The target was a polyketide cyclase from Rhodobacterales.

Target sequence: MRNMKPLTTLLASGALMMTAATAALANDAVQTIREFYAVADARPMDAKAVRSYFADAFIDHDGHHNGSHADAVAGVYGALADGAPDSRHDLAMVLPSGEDKAIVYWRYKGTNTNNLFGMPSTDPARAFDIAGIEIFTVQDGKITEMRHVEEIAKLVETLTGEQ

Starting minibinder sequence: MDDIRELISMLKKAGDDDILRDLIELLEKALKSAESEDEEISEEDRKEFSRYLTSNFPYIRAALGNIGSEELQEIFFRVYKRYAR

Backbone model:
């Protein structure tokens, strides 16, 4: 126990300080995705930082729209931060898949305090806890592709149904 | 089908947005299907419509939020609840 605290320099110092310095670890899909969710869940949310995790040519394979997929997905994170400022993604699993993918199972938790996705907030505000699975492709430290499912119907029912 | 026509009319007035334009195209396809099916969307088209609304719900809601129209959000939500799932 006695060498654990000074070893923020040693325990963490070898790996953690050098992790930020190594390009291979910075480009690890799992690490990139963990950093991304930390930024997306930060409050106030830095919209430019969130957008910067997505390549300009990013494709959401489960989204069917014209225009920039990267701008659109950044807009979603903005809407989440605005509607439910206390919300966060609890990353239950973040698994590598092949050379360039990360698979995330999360629970997205928060309270609808500001009309999340246009669903009127109530007094007291309704809490939500929904699961999601996302498969990210990460190349050169940026998200280039996503496939995903989330419990959207449960979210809508929780926030707009009878209690 | 009147709720879909009302939504299209309001979306067209709301301005130029890529996500909302794609939504208009989907809604117009649903109306065309209903005109061919005695004012009802075919089962196959309804399933496609439901899947699109569910998969794009966050994108559509974020785009609608930028407009700030409570009426437009409410009308979309009625369409979503009727046809999604």
């Amino acid at each position: 126990m006695r060498n654990m605290k000074p070893l923020t320099t040693l325990l963490a110092s070898g790996a953690l300080m050098m992790t930020a310095a190594t390009a291979a670890l910075a480009n690890d899909a799992v690490q990139t995705i963990r950093e991304f969710y930390a930024v997306a869940d930060a409050r106030p949310m830095d919209a430019k930082a969130v957008r910067s995790y997505f390549a300009d040519a990013f494709i959401d394979h489960d989204g069917h729209h014209n225009g920039s997929h990267a701008d659109a997905v950044a807009g979603v994170y903005g809407a989440l931060a605005d509607g439910a400022p206390d919300s966060r993604h609890d990353l239950a699993m973040v698994l590598p898949s092949g050379e360039d993918k990360a698979i995330v199972y999360w629970r997205y938790k928060g309270t609808n305090t500001n009309n999340l996705f246009g669903m009127p907030s109530t007094d007291p505000a309704r809490a939500f806890d929904i699961a999601g699975i996302e498969i990210f492709t990460v190349q050169d430290g940026k998200i280039t592709e996503m496939r995903h499912v989330e419990e959207i119907a449960k979210l809508v029912e929780t926030l707009t149904g009878e209690q | 089908m009147d709720d879909i026509r009302e939504l299209i009319s309001m979306l067209k007035k709301a301005g130029d947005d890529d996500i909302l334009r794609d939504l208009i195209e989907l809604l117009e396809k649903a109306l065309k299907s209903a005109e061919s099916e005695d004012e009802e969307i075919s089962e196959e088209d309804r399933k496609e419509f439901s899947r699109y609304l569910t998969s794009n719900f966050p994108y559509i809601r974020a785009a609608l939020g930028n407009i700030g129209s409570e009426e437009l959000q409410e009308i979309f939500f009625r369409v979503y609840k009727r046809y999604a799932r």

All structures were computed, and effects on binding were predicted from those models rather than measured.

The first mutant, Gln73→Tyr in the binder's fourth helix, was predicted to lose much of the starting design's affinity. Gln73 had only grazed the target's loop residues Phe117 and Gly118, and with tyrosine there the complex could not be modelled reliably. The rigid ring may have been hard to accommodate beside that loop. The starting design remained the incumbent, the best design so far.

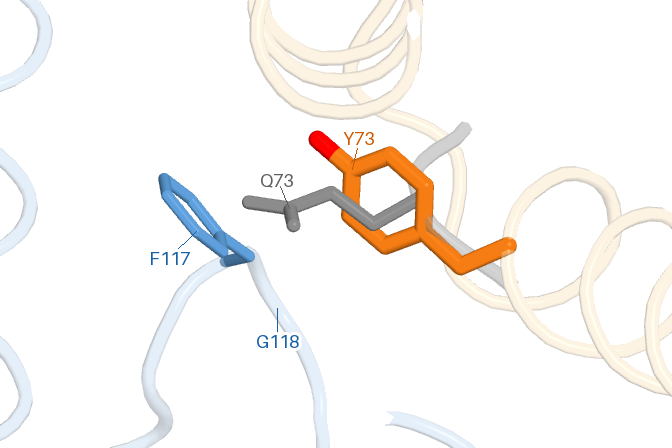
Gln73→Tyr beside target Phe117 and Gly118, with the old side chain in gray, the new one in orange and target residues in blue. Here and below, any dashes link polar atoms that lie close in one sampled model; a bond that most other predictions lack is treated as absent in the text.

Gln73→Met, at the same position, was a large predicted regression from the incumbent. Again no dependable binding arrangement emerged. Methionine is flexible and close to glutamine in size, so bulk alone could not explain both results. The polar amide may have mattered, though its slight contacts did not show how.

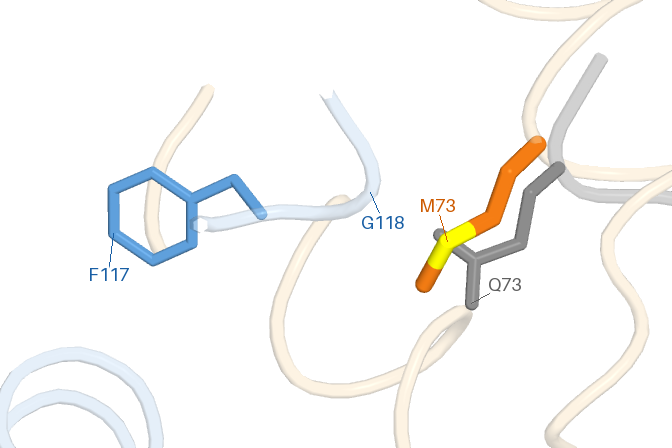
Gln73→Met, with target Phe117 and Gly118.

With Ile19→Met and Arg61→Leu together, the binder was expected to be far looser than the incumbent. Ile19, in helix 2, had rested against target His65. Arg61, in helix 3, had lain against target Phe117 and hydrogen-bonded to its backbone. The mutant's placement on the target was uncertain, and neither replacement could be singled out as the cause.

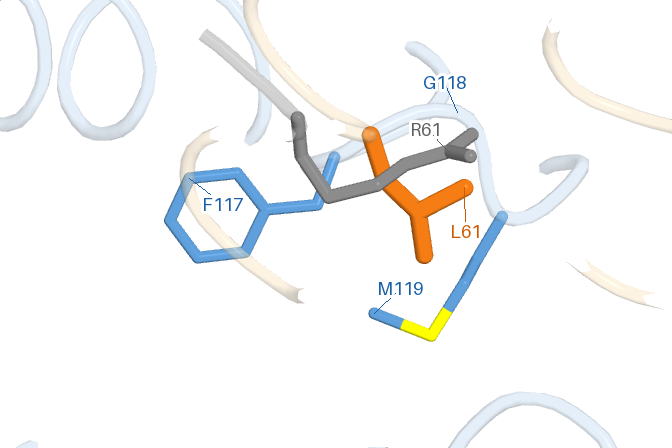
Arg61→Leu laid onto the incumbent's pose, with target Phe117, Gly118 and Met119.

The pair Arg61→Ile and Phe77→Asn was classed as strongly affinity-lowering in the prediction. Phe77, in helix 4, had covered the target's Met119, Val156 and Thr160, a largely nonpolar patch that a small amide would suit poorly. Isoleucine also could not make Arg61's hydrogen bond. With no reliable complex to inspect, the two effects were inseparable.

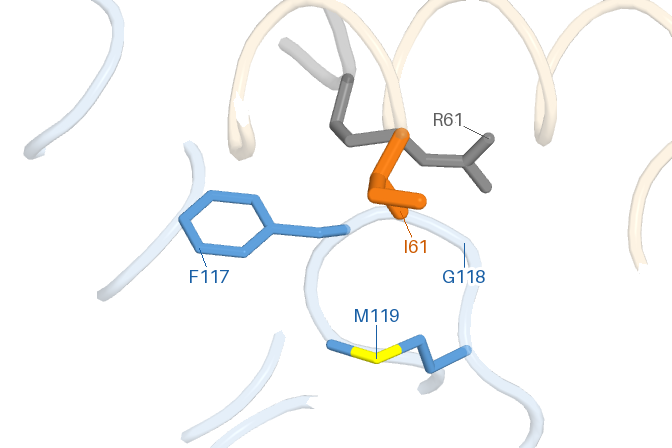
Arg61→Ile, with target Phe117, Gly118 and Met119.

For Ile19→Ser, predicted binding moved downward. Isoleucine had leaned on target His65, whereas serine only brushed Asn66. Nearby, binder Asp22 lost its hydrogen bond to the backbone of target Asn66, and binder Asp18 left target Gly67. New contacts elsewhere did not compensate, suggesting that isoleucine helped seat helix 2 against this loop.

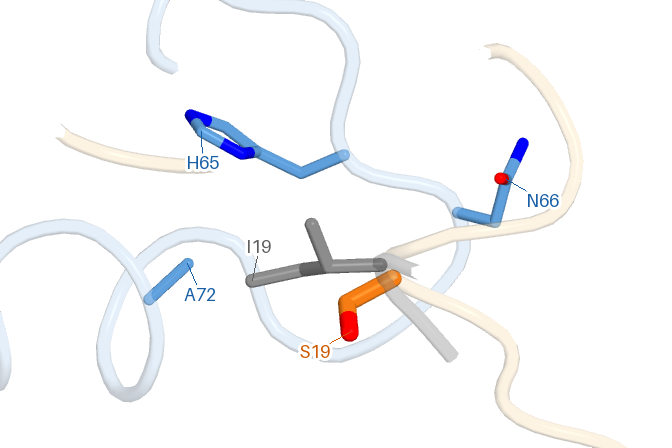
Ile19→Ser, with target His65, Asn66 and Ala72.

The Pro58→Thr mutant kept about the same predicted affinity. Threonine, in helix 3, retained proline's contacts with target Val76 and Phe117 but not Ile152. Binder Lys81 exchanged a hydrogen bond to target Thr160 for a salt bridge with Glu162. Another compact side chain apparently served here, but the incumbent was retained.

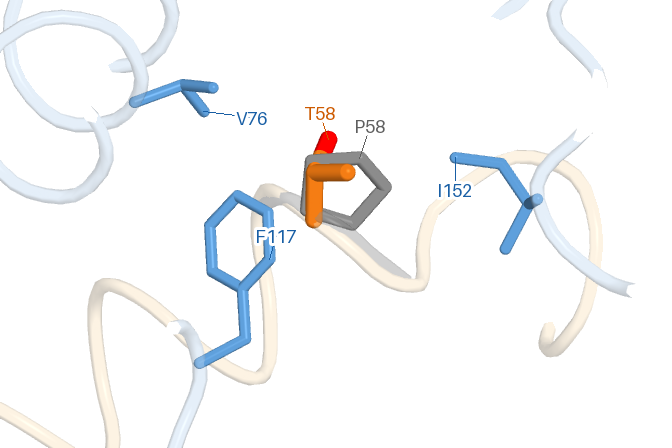
Pro58→Thr, with target Val76, Phe117 and Ile152.

Ala62→Phe marked a steep regression in modelled binding. The alanine methyl, on helix 3, had sat against Val76 in a target helix, and the mutant could not be placed with confidence. A phenyl ring probably needed more room than the two helices left between them.

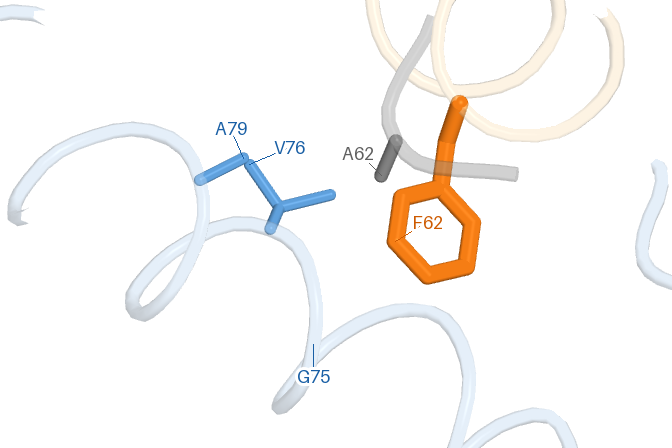
Ala62→Phe, with target Gly75, Val76 and Ala79.

Phe57→Leu was predicted to leave the binder looser than the incumbent. The ring, on helix 3, had spanned the target's Phe117, Ile152 and Val156, while leucine reached only Ile152. Binder Lys81 also lost its bond to target Thr160. This hydrophobic patch seemed to need the breadth of an aromatic side chain.

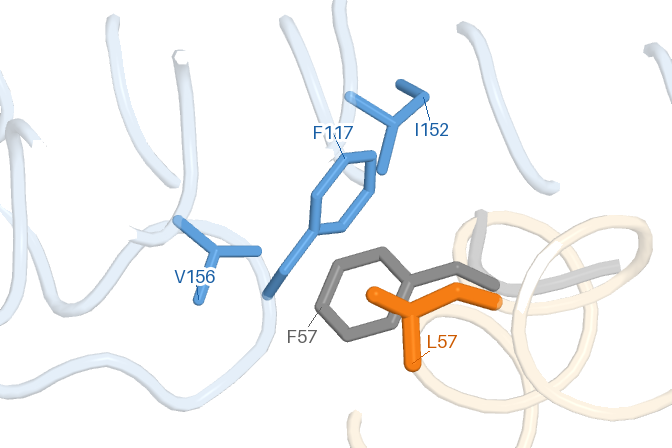
Phe57→Leu, with target Phe117, Ile152 and Val156.

Leu26→Met was computed to be affinity-enhancing. Leucine, in helix 2, had made no consistent contact with the target, while the longer, more flexible methionine just reached target His64. That light touch explained the gain only in part, especially as binder Lys81 lost its bond to target Thr160. This mutant became the incumbent.

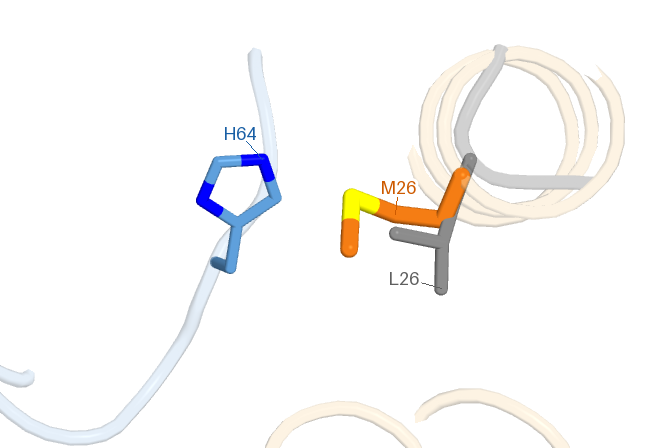
Leu26→Met, with target His64.

With Tyr59→Phe, the predicted direction was sharply downward. The ring, on helix 3, still met the target's His65, Ala72, Val73 and Val76, but the hydrogen bond and other contact with Asp60 were gone. New hydrogen bonds from binder Glu25 and Arg61 did not make up for it. Since only a hydroxyl had been removed, its pairing with the target's carboxylate appeared to be a key anchor.

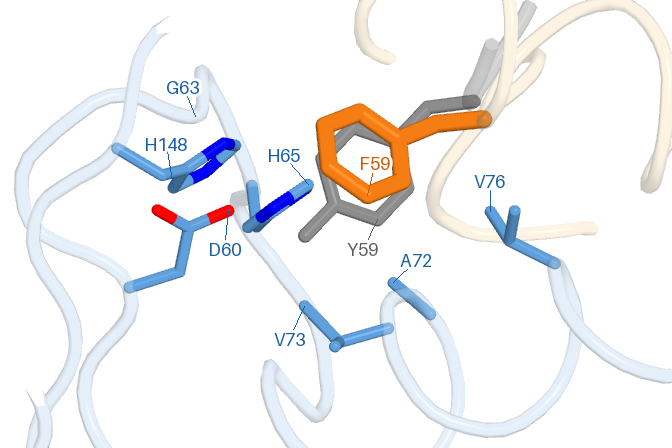
Tyr59→Phe, with target Asp60, Gly63, His65, Ala72, Val73, Val76 and His148.

The mutant carrying Ile19→Leu and Tyr80→Leu lost a great deal of predicted affinity. Leu19 still touched target His65, and Leu80, in helix 4, still touched target Val156. Binder Phe77 shifted from target Thr160 toward Gly118. These modest changes did not account for so large a drop, and its division between the replacements was unknown.

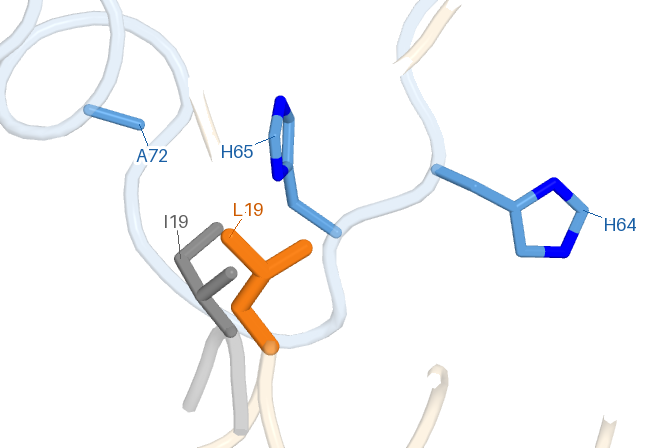
Ile19→Leu, with target His64, His65 and Ala72.

Asp18→Thr with Asp22→Leu, both in helix 2, fell far behind the incumbent in the prediction. Asp18 had lain against target Asn66 and Gly67. Asp22 had hydrogen-bonded to the backbone of target His65 and Asn66 and to the Asn66 side chain. No trustworthy complex was obtained. Leucine's inability to make those bonds was a plausible cause, but Thr18 may have contributed.

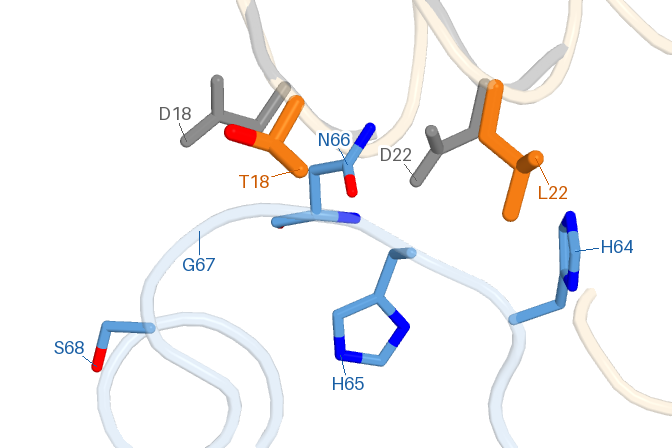
Asp22→Leu and Asp18→Thr laid onto the incumbent's pose, with target His64, His65, Asn66, Gly67 and Ser68.

Tyr52→Arg left the binder likely on par with the incumbent, according to the models. Tyrosine, in helix 3, had rested on target His64, whereas arginine hydrogen-bonded to His65, and binder Thr54 picked up target Ile152. The exchange seemed roughly even, and it was not carried forward.

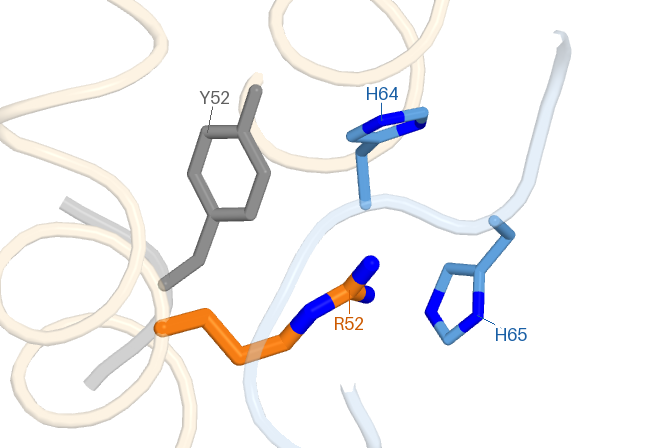
Tyr52→Arg, with target His64 and His65.

Asp22→Ser registered as affinity-enhancing in the models. Serine gave up aspartate's contact with target His64 and its bond to the His65 backbone, but stayed against His65 and kept hydrogen bonds to the backbone and side chain of Asn66. A small, neutral hydroxyl may have satisfied this loop without the cost of partly burying a charge. The mutant took over as incumbent.

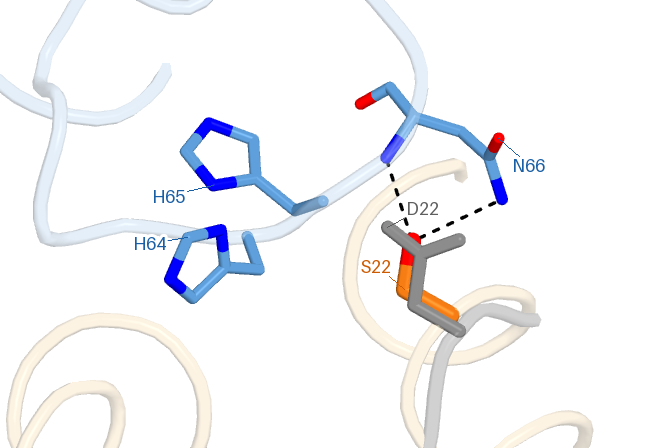
Asp22→Ser, with target His64, His65 and Asn66.

For Tyr52→Leu combined with Arg61→Ala, predicted binding went upward. Leu52 kept the contact with target His64, and Ala61 still touched target Phe117 without arginine's backbone hydrogen bond. Binder Ser55 gained a bond to the backbone of target Asp62, while binder Asn56 and Ala62 gained contacts with target His64 and Val76, respectively. Smaller side chains may have let helix 3 settle differently, though neither replacement was tested alone. Arginine's bond was evidently dispensable in this setting. Both replacements entered the incumbent.

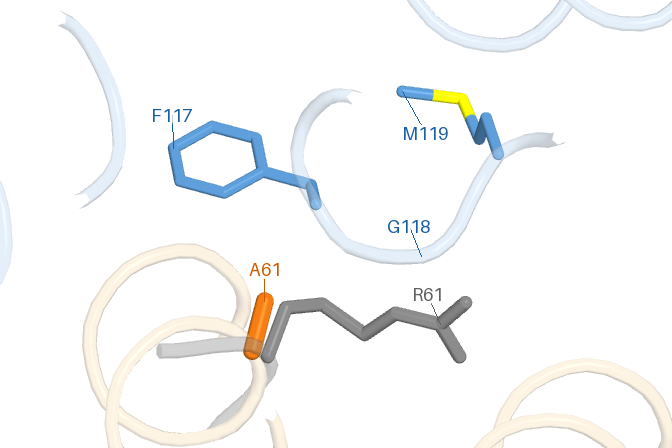
Arg61→Ala, with target Phe117, Gly118 and Met119.

The Phe77→Tyr mutant roughly held its predicted affinity. Tyrosine hydrogen-bonded to the backbone of target Phe117 and lay along Phe117, Gly118 and Met119, but left Val156 and Thr160. Binder Pro58 also lost target Phe117. The new bond apparently only offset the lost packing, so Phe77 stayed.

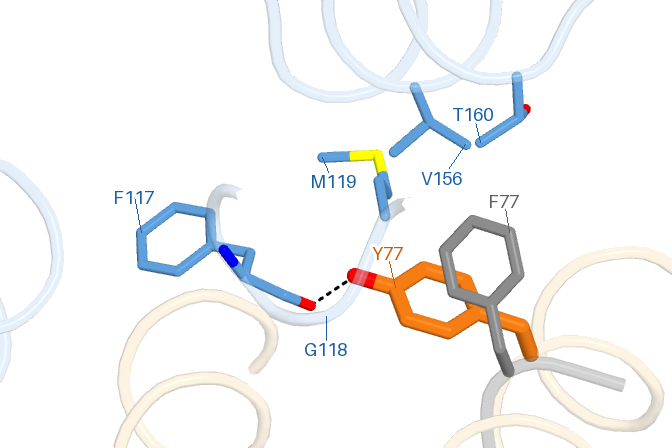
Phe77→Tyr, with target Phe117, Gly118, Met119, Val156 and Thr160.

Thr54→Asn with Ala62→Val, both in helix 3, was a predicted improvement on the incumbent. Asn54 reached target Ile152, which threonine had not steadily touched. Val62 kept the contact with target Val76, perhaps filling space that could not take phenylalanine. Binder Ser22, Asn56 and Tyr80 gained hydrogen bonds to the backbone of target His64, Asp62 and Ala153, respectively, while binder Ser22 and Glu25 lost bonds to target Asn66. Credit could not be divided between the replacements, and both were kept.

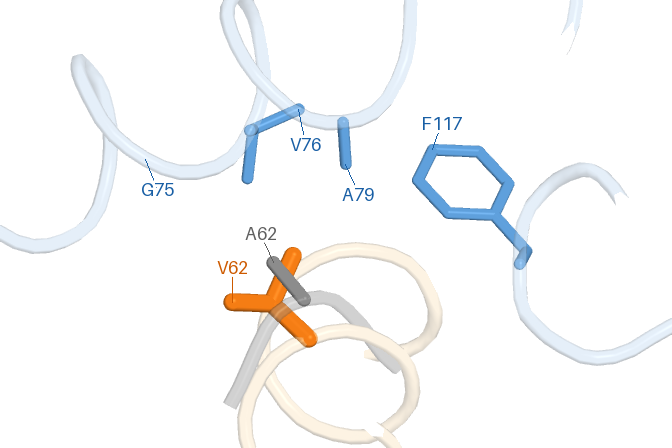
Ala62→Val, with target Gly75, Val76, Ala79 and Phe117.

That mutant was the best design overall, with a confidently modelled interface and predicted binding far better than the start. It carried Asp22→Ser, Leu26→Met, Tyr52→Leu, Thr54→Asn, Arg61→Ala and Ala62→Val.

Final sequence: MDDIRELISMLKKAGDDDILRSLIEMLEKALKSAESEDEEISEEDRKEFSRLLNSNFPYIAVALGNIGSEELQEIFFRVYKRYAR

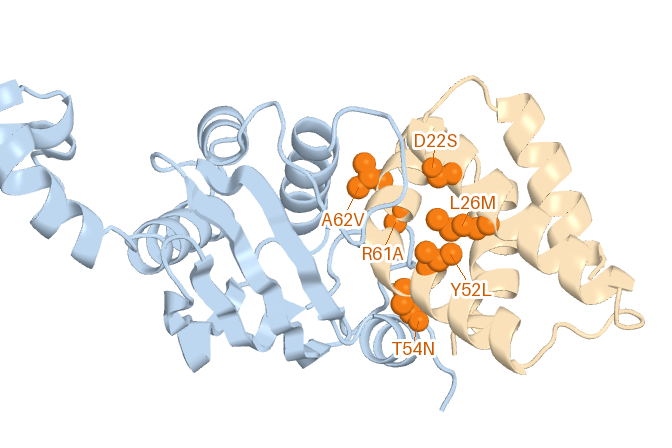
The whole final complex, with the target in pale blue, the binder in pale orange and side chains that differ from the start as orange spheres.

The predictions favored a binder whose third helix carried the core of the interface. That meant tyrosine at 59, bonding to target Asp60, and phenylalanine at 57, spanning target Phe117, Ile152 and Val156. Around them, proline or threonine suited 58, alanine sufficed at 61 alongside Leu52, and a small aliphatic residue suited 62, facing target Val76. On helix 4, either phenylalanine or tyrosine served at 77, beside target Met119. Along the target's loop from Asp62 to Gly67, the models favored isoleucine at binder position 19, a small polar residue at 22, methionine at 26, and backbone hydrogen bonds from Ser55 and Asn56.

The predictions argued against removing the binder's Tyr59 hydroxyl, shrinking Phe57 or Ile19, putting a large ring at 62, or replacing Gln73 with tyrosine or methionine. Leucine at 22 or 80, asparagine at 77, and leucine or isoleucine at 61 were also disfavored, though less certainly, because each appeared only alongside another replacement.